# Side-chain replacements in a minibinder against a Mur ligase domain

The surface covered by the binder was made mostly of loops, with a few helical residues among them, and it mixed charged and polar side chains with aromatic rings. It belonged to a Mur ligase C-terminal domain-containing protein from Hyphomicrobiales, and the sequence used may represent just one domain of that protein.

Target sequence: MEQVARVGHVLFVNDSKATNADAAGKALGSLDDIYWIVGGRAKDGGLAGLEPFYPKIARAYLIGEAAEDFAHQLGNAIPHVACGTLEAAVAQAAADASLSQGPEPVVLLSPACASYDQFDNFAKRGDAFRELVMRLDGATSVTQQGKAA

Starting minibinder, 74 residues: GLDDEEIEEILRIFEEVARERGSRNIPAYRSEVKAALEAYARGDYKFFGRILDDFDDEEMRLFLEALARYLARQ

Co-folded model of the target and the binder:
């Protein structure tokens, strides 16, 4: 997991390496107040096993070819919205997370899917997330924050 | 190259290896290994490579061990 940037009190975390549900569960287990970007090319089992983490997820932002199947699988368990692309998901999640009353809402890319429906590989998906986040108004790279003094 | 019977045999060995190693991800890994083997069998080596690029370290180790066992049984 990579902390990419902050926009206001919102933290953006890149976990593009999470190409299956078990890997995504590790990120979800370590965070709270999660605005979850999820989707891509689904693997067998889909999101099975992630239900214990659902209380920590404010909303899921569904991308890629798995979006419809994941909408069905999530049902009414957590709020979700089909965004289609990573760009749309980042924009919507950032807007929603900015309104959170929690101390540090997290926009998390932890896709639980293979990347090759929309990207060359998961590293390129992570690069795209980082680029999109850094284009947001007020984005401050986490790596650069310690140098401000 | 690979036919359907050979793909299924490699997948059986993959599941065996994954269970021996205590993997919690067998259905997800099997589906991706199957997709990779099918791409290879039809000569789509570029797509094969893209699928492998998405393998995590555990998935890659299990796949390589399964291939080694399959080849040893030939």
């Amino acid at each position: 997991m990579e902390q990419v940037a902050r926009v206001g009190h919102v933290l953006f975390v890149n976990d593009s390496k999470a190409t299956n549900a078990d890997a995504a569960g590790k990120a979800l287990g370590s965070l709270d107040d999660i605005y979850w970007i999820v989707g891509g090319r689904a693997k067998d089992g889909g999101l099975a096993g992630l239900e214990p983490f659902y209380p920590k997820i404010a909303r899921a932002y569904l991308i890629g070819e798995a979006a419809e199947d994941f909408a069905h699988q999530l049902g009414n368990a957590i709020p979700h919205v089909a965004c289609g692309t990573l760009e749309a998901a980042v924009a919507q999640a950032a807007a929603d997370a900015s309104l959170s009353q929690g101390p540090e809402p997290v926009v998390l890319l932890s896709p639980a899917c293979a990347s090759y429906d929309q990207f060359d590989n998961f590293a390129k998906r992570g690069d795209a997330f980082r680029e999109l986040v850094m284009r947001l108004d007020g984005a401050t790279s986490v790596t650069q924050q310690g140098k401000a003094a | 190259g690979l036919d359907d019977e050979e793909i299924e045999e490699i997948l059986r060995i993959f599941e065996e290896v994954a269970r021996e190693r205590g993997s919690r991800n067998i259905p997800a890994y099997r589906s991706e290994v199957k997709a990779a083997l099918e791409a290879y069998a039809r000569g789509d080596y570029k797509f094969f490579g893209r699928i492998l690029d998405d393998f995590d370290d555990e998935e890659m180790r299990l796949f390589l061990e399964a291939l080694a066992r399959y080849l040893a049984r030939q």

Nothing here was measured: the structures were predicted, and each effect came from comparing the modelled interfaces. Every mutant was made from the best design up to that point, called the parent sequence, and judged against it. The starting design could not be placed on the target with any confidence.

## A35W

Replacing A35, in the binder's second helix, with tryptophan made predicted binding much stronger. The binder now settled into a defined position, with the indole against target residues R41, K43, A114 and Y116. Arginine and lysine have long aliphatic stems beneath their charges, and together with an alanine and a tyrosine these can make a good seat for a broad ring. The tryptophan probably supplied an anchor that a methyl group could not. This mutant became the parent sequence.

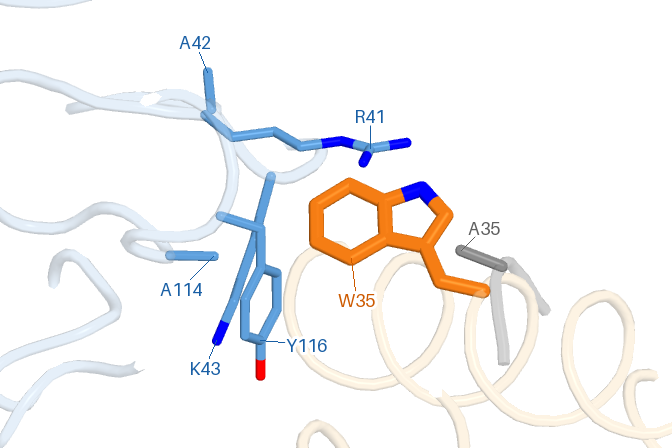
A35W beside target R41, A42, K43, A114 and Y116, with the old side chain gray, the new one orange and the target's residues blue. Here and below, any dashes link polar atoms that lie close in one sampled model; some don't hold up in repeat predictions, and the text doesn't count them.

## E32Y

Predicted affinity fell sharply with E32Y. One helical turn before the tryptophan, the binder's E32 had lain against target K43 and formed a salt bridge with it. With tyrosine there, the model no longer found a reliable placement for the binder. Either the missing charge or the added bulk could have been responsible, and this mutant alone could not distinguish them. The parent sequence was kept.

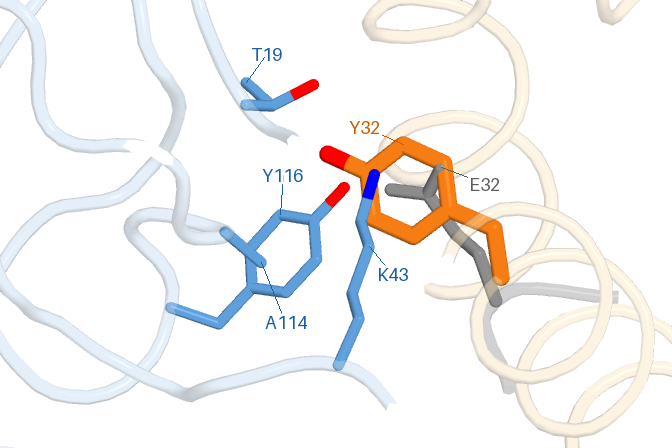
E32Y with target T19, K43, A114 and Y116.

## R24E, A28S and E32S

Made together, R24E, A28S and E32S were computed to be favorable. The contacts did not readily explain why. In the loop before the binder's second helix, R24 had formed a salt bridge with target D22, and E24 instead put a like charge near it. Within the helix, A28 had touched target K43 and made a main-chain hydrogen bond with D44, whereas S28 rested against N20 and K43. S32 gave up the glutamate's salt bridge and only grazed K43.

No single replacement could be credited, but the charge at position 32 was evidently dispensable in this combination, which made bulk the likelier problem with tyrosine. All three replacements entered the parent sequence.

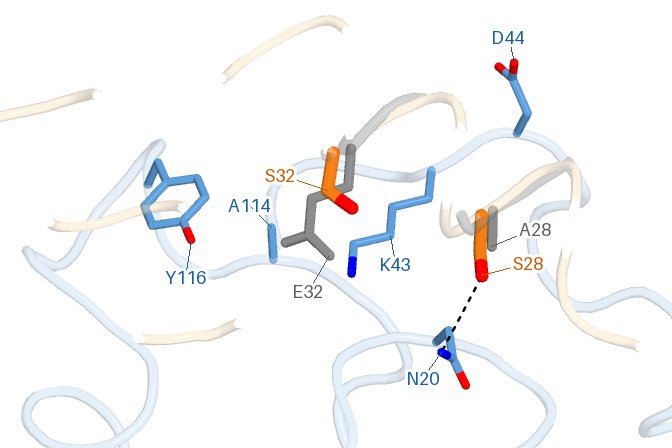
A28S and E32S with target N20, K43, D44, A114 and Y116.

## W35A

The reversion W35A was computed to be strongly unfavorable. Removing the indole from its seat among target R41, K43, A114 and Y116 left the binder without a well-defined position, as it had been at the start. The three intervening replacements thus could not hold the modelled interface by themselves, and W35 was retained.

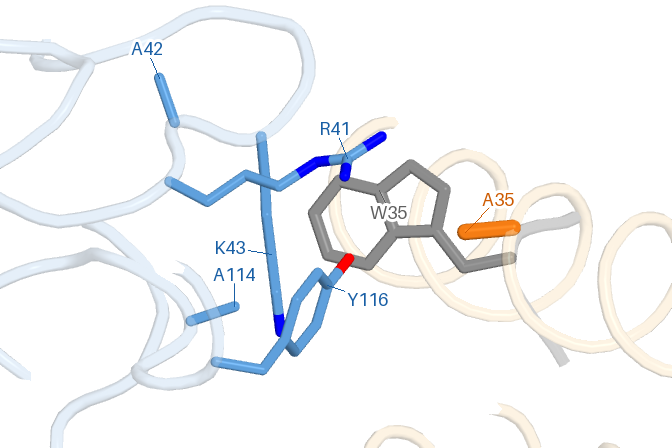
W35A with target R41, A42, K43, A114 and Y116.

## D54Q

With D54Q, in the binder's third helix, predicted binding was weaker. The aspartate had hydrogen-bonded to target Y116 while lying against that residue and F122. Glutamine still touched both rings and also reached N121, but the hydrogen bond was gone.

There were shifts elsewhere too. Binder W35 picked up target A42, while binder E24 and N25 lost their approach to D22 and binder R50 no longer rested against D120. A short carboxylate is a good acceptor for a tyrosine hydroxyl, and the longer, neutral amide may have seated the helix less well. D54 stayed.

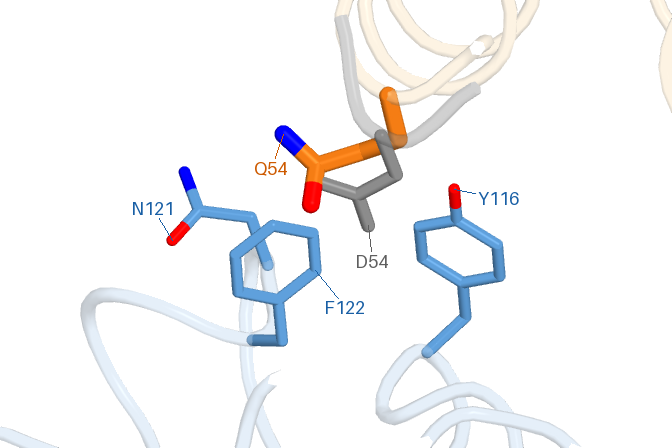
D54Q with target Y116, N121 and F122.

## I51F

I51F brought a large drop in predicted affinity. The isoleucine, one turn before D54 in the binder's third helix, had made a nonpolar contact with target Y116. Phenylalanine might seem a natural partner for a tyrosine, but the mutant could not be docked convincingly. The longer, rigid ring probably did not fit the space that isoleucine occupied, and the replacement was dropped.

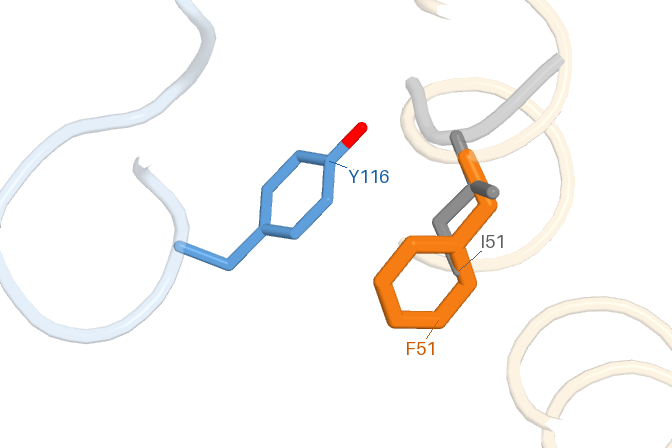
I51F next to target Y116.

## S32P

Proline in place of the binder's S32 made predicted binding much weaker. It actually made fuller contact with target K43 than the serine had, but binder E24 and N25 both lost their proximity to target D22. Proline lacks the amide hydrogen that a helix needs, so it may have distorted the second helix and displaced the preceding loop. The parent sequence kept its serine.

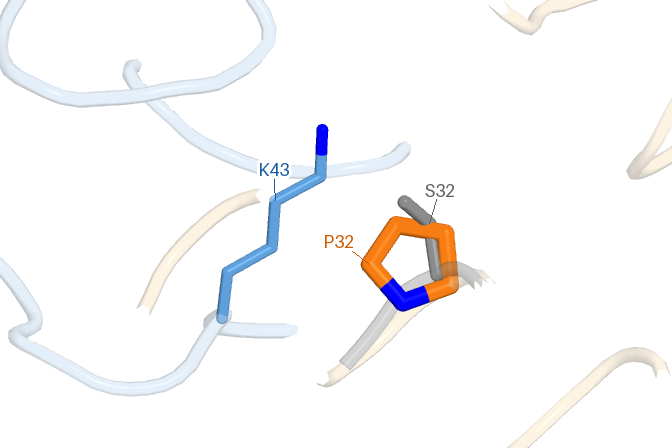
S32P next to target K43.

## F47Y, I51V and D54S

The combination of F47Y, I51V and D54S was computed to be highly unfavorable. The original residues ran along one face of the binder's third helix and all touched target Y116, with D54 adding its hydrogen bond and a contact with F122. The mutant added a hydroxyl to the first and shortened the other two, and its position on the target became uncertain. Disturbing the whole surround of Y116 was a plausible cause, although the share of each replacement was unknown. None was kept.

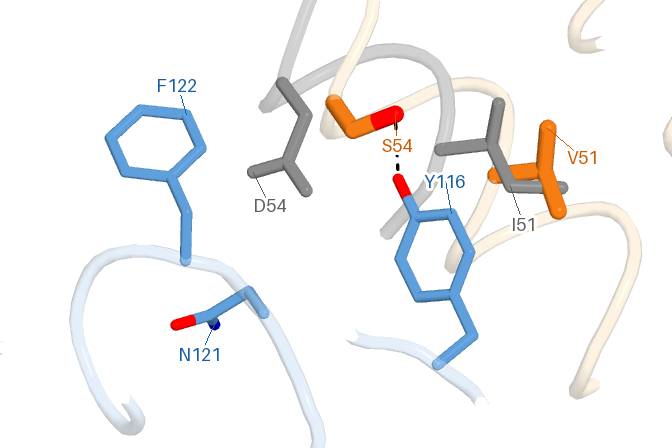
D54S and I51V with target Y116, N121 and F122.

## D56Y

Predicted affinity rose greatly with D56Y. This position lay in the loop after the binder's third helix, where aspartate had made no lasting contact with the target. Tyrosine hydrogen-bonded to the main chain of target K17 and T19, as well as to the T19 side chain, and lay against A23. Binder W35 also gained contact with target A42.

Tyrosine seemed well suited because its ring can cover a small nonpolar residue while carrying a hydroxyl out to the exposed peptide groups of a loop. The mutant became the new parent sequence.

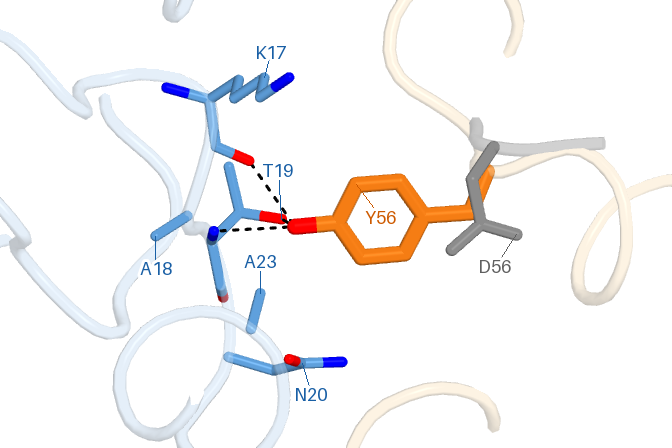
D56Y with target K17, A18, T19, N20 and A23.

## D54F

For D54F, predicted binding was far weaker. The binder's aspartate had sat against target Y116 and F122, an aromatic setting that might have invited another ring, yet with phenylalanine no dependable arrangement of the complex emerged. Phenylalanine could not supply the hydrogen bond to Y116 and needed more room. Taken with glutamine, this suggested that the site preferred a compact acceptor, and D54 was again retained.

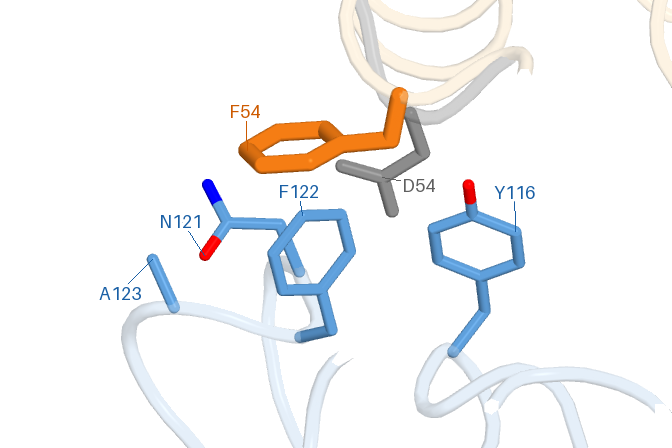
D54F, laid onto the parent's pose, with target Y116, N121, F122 and A123.

## S28A, F47P and R50I

Introducing S28A, F47P and R50I at once lowered predicted affinity drastically. In the current parent sequence, binder S28 hydrogen-bonded to target N20, and F47 leaned on target Y116. Binder R50 lay along target D120, making both a salt bridge and a hydrogen bond to its main chain.

The mutant removed the hydroxyl, the ring and the positive charge, and put a proline in the third helix. It could no longer be placed reliably. Any of these changes might have contributed, and all were discarded.

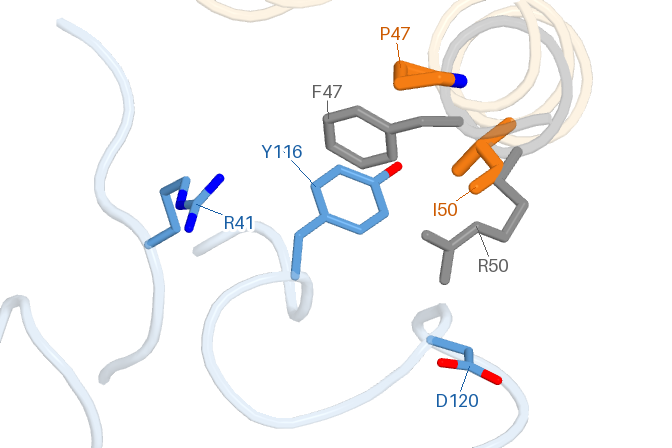
R50I and F47P, laid onto the parent's pose, with target R41, Y116 and D120.

## S31F, R50Y and D54P

S31F, R50Y and D54P were together computed to be very unfavorable. S31, in the binder's second helix, had touched target K43 and hydrogen-bonded to both the side chain and main chain of D44. Phenylalanine could not reproduce those bonds, tyrosine at 50 had no positive charge for target D120, and proline at 54 had no acceptor side chain for Y116. With polar contacts removed from both helices, the model gave no trustworthy complex. The individual effects could not be separated, and the parent sequence stood.

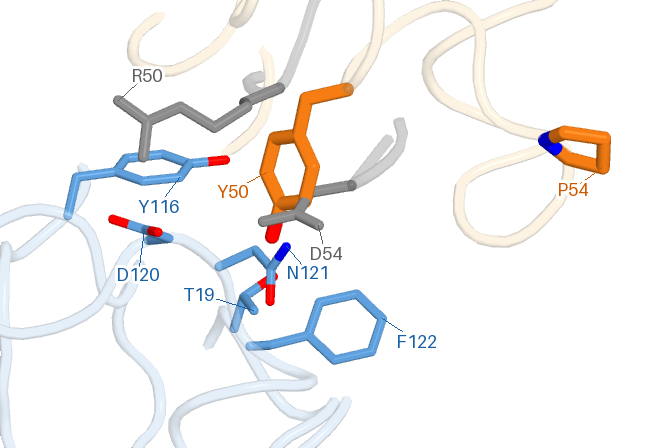
R50Y and D54P, laid onto the parent's pose, with target T19, Y116, D120, N121 and F122.

## Y56I

Predicted binding weakened greatly when the binder's Y56 became isoleucine. The hydrogen bonds to target K17 and T19 and the contact with A23 disappeared, and I56 found no stable partner. Binder S28 also lost its main-chain hydrogen bond with target D44. Hydrophobicity alone was apparently not enough without the tyrosine's reach and hydroxyl, so Y56 remained.

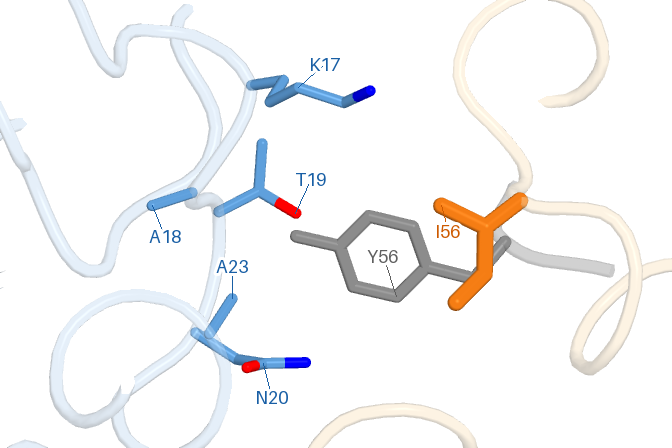
Y56I with target K17, A18, T19, N20 and A23.

## S28A

On its own, S28A lowered predicted affinity. Alanine in the binder's second helix still touched target N20 and K43, but the hydrogen bond to N20 and the main-chain bond with D44 were lost. So was the bond from binder R50 to the main chain of target D120.

Alanine at 28 had made the D44 bond in an earlier parent, so that loss probably reflected a small shift in seating. The serine did appear useful in this background, and it was kept. The penalty was smaller than when F47P and R50I accompanied it, implying that one or both had added to the damage.

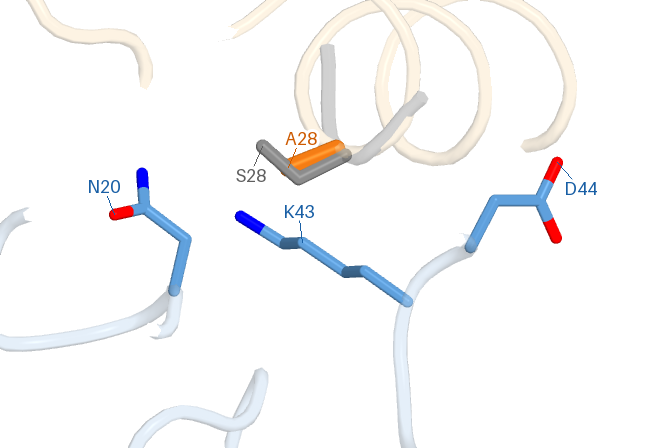
S28A with target N20, K43 and D44.

## F47I

The replacement F47I was computed to be unfavorable. Phenylalanine in the binder's third helix had reached target Y116, whereas isoleucine made no persistent contact with the target. The shorter, branched side chain presumably fell short of the tyrosine. This complemented the result at binder position 51, where the opposite exchange had cost more: each position seemed to need its own shape. F47 was retained.

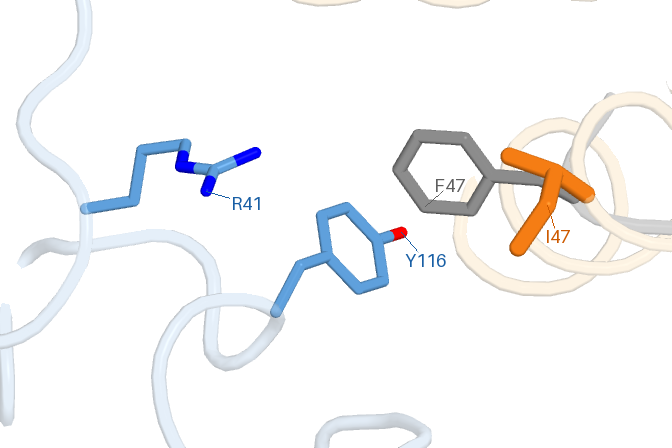
F47I with target R41 and Y116.

## Y56G

Y56G caused a steep fall in predicted affinity. Without a side chain, this binder loop position lost its hold on target K17, T19 and A23, and binder N25 lost a hydrogen bond to target D22. Glycine may also have loosened the loop, but the simplest reading was that, like aspartate and isoleucine, it could not bridge to the target. The parent sequence was unchanged.

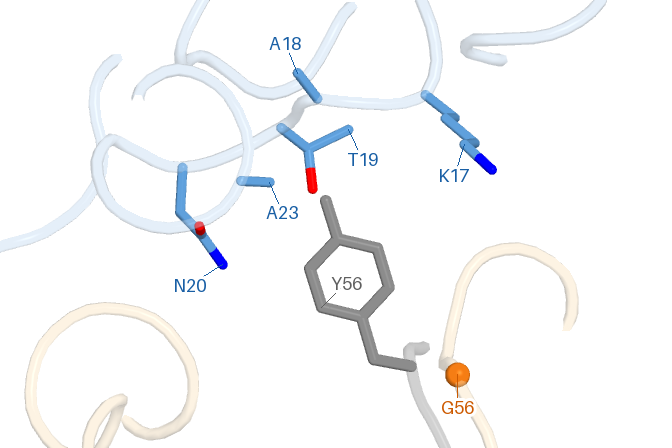
Y56G with target K17, A18, T19, N20 and A23.

## S32K

With lysine at binder position 32, predicted binding was much weaker. S32 by now formed a hydrogen bond with target K43, and the replacement left the binder with no clear placement. A long, positive side chain beside K43 would be expected to bring repulsion and perhaps crowding. Glutamate and serine, the residues that had been accommodated here, could both accept a hydrogen bond from lysine without a bulky ring or a break in the helix. S32 was kept.

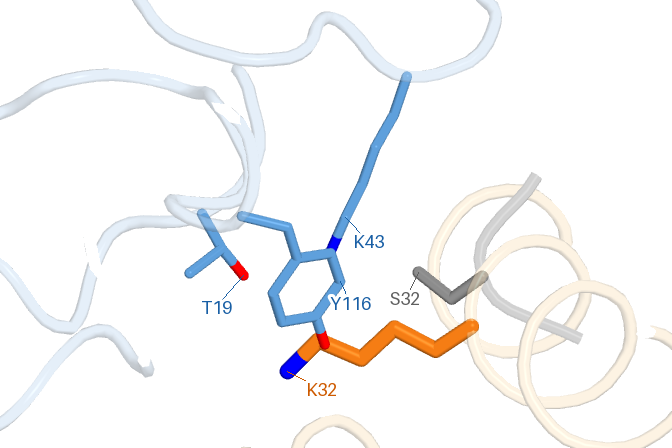
S32K with target T19, K43 and Y116.

## The final design

The best design overall was the one obtained with D56Y, carrying R24E, A28S, E32S, A35W and D56Y relative to the start. Its predicted binding was far stronger than that of the starting design, and its interface was modelled with confidence.

Final sequence: GLDDEEIEEILRIFEEVARERGSENIPSYRSSVKWALEAYARGDYKFFGRILDDFYDEEMRLFLEALARYLARQ

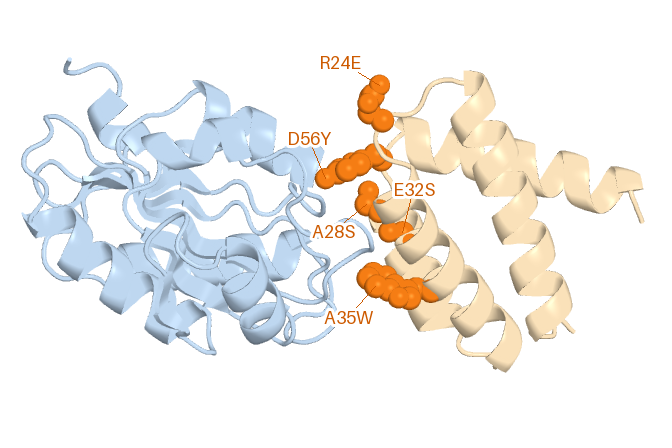
The whole final complex, with the target pale blue, the binder pale orange and the side chains that differ from the start shown as orange spheres.

## What this target wanted from a binder

The predictions favored two aromatic anchors on the binder: tryptophan at 35, seated among target R41, A42, K43, A114 and Y116, and tyrosine at 56, lying against A23 and hydrogen-bonding to K17 and T19. Around target Y116 they favored phenylalanine at binder position 47, isoleucine at 51 and aspartate at 54.

Small polar binder residues lined the rest of the modelled interface, with S28 bonding to target N20, S31 to D44, S32 to K43 and N25 to D22, while the longer R50 paired with D120. Of these, only positions 28 and 32 were varied alone, so the case for the others was less direct. The value of E24 was never established.

The predictions argued against shrinking either anchor, exchanging the shapes at 47 and 51, or giving up the hydrogen bonds at 28 and 54. They also disfavored tyrosine, proline or lysine at 32, beside target K43. Added rings were computed to help at 35 and 56 but to hurt at 32, 51 and 54, where the existing side chains apparently already suited the target.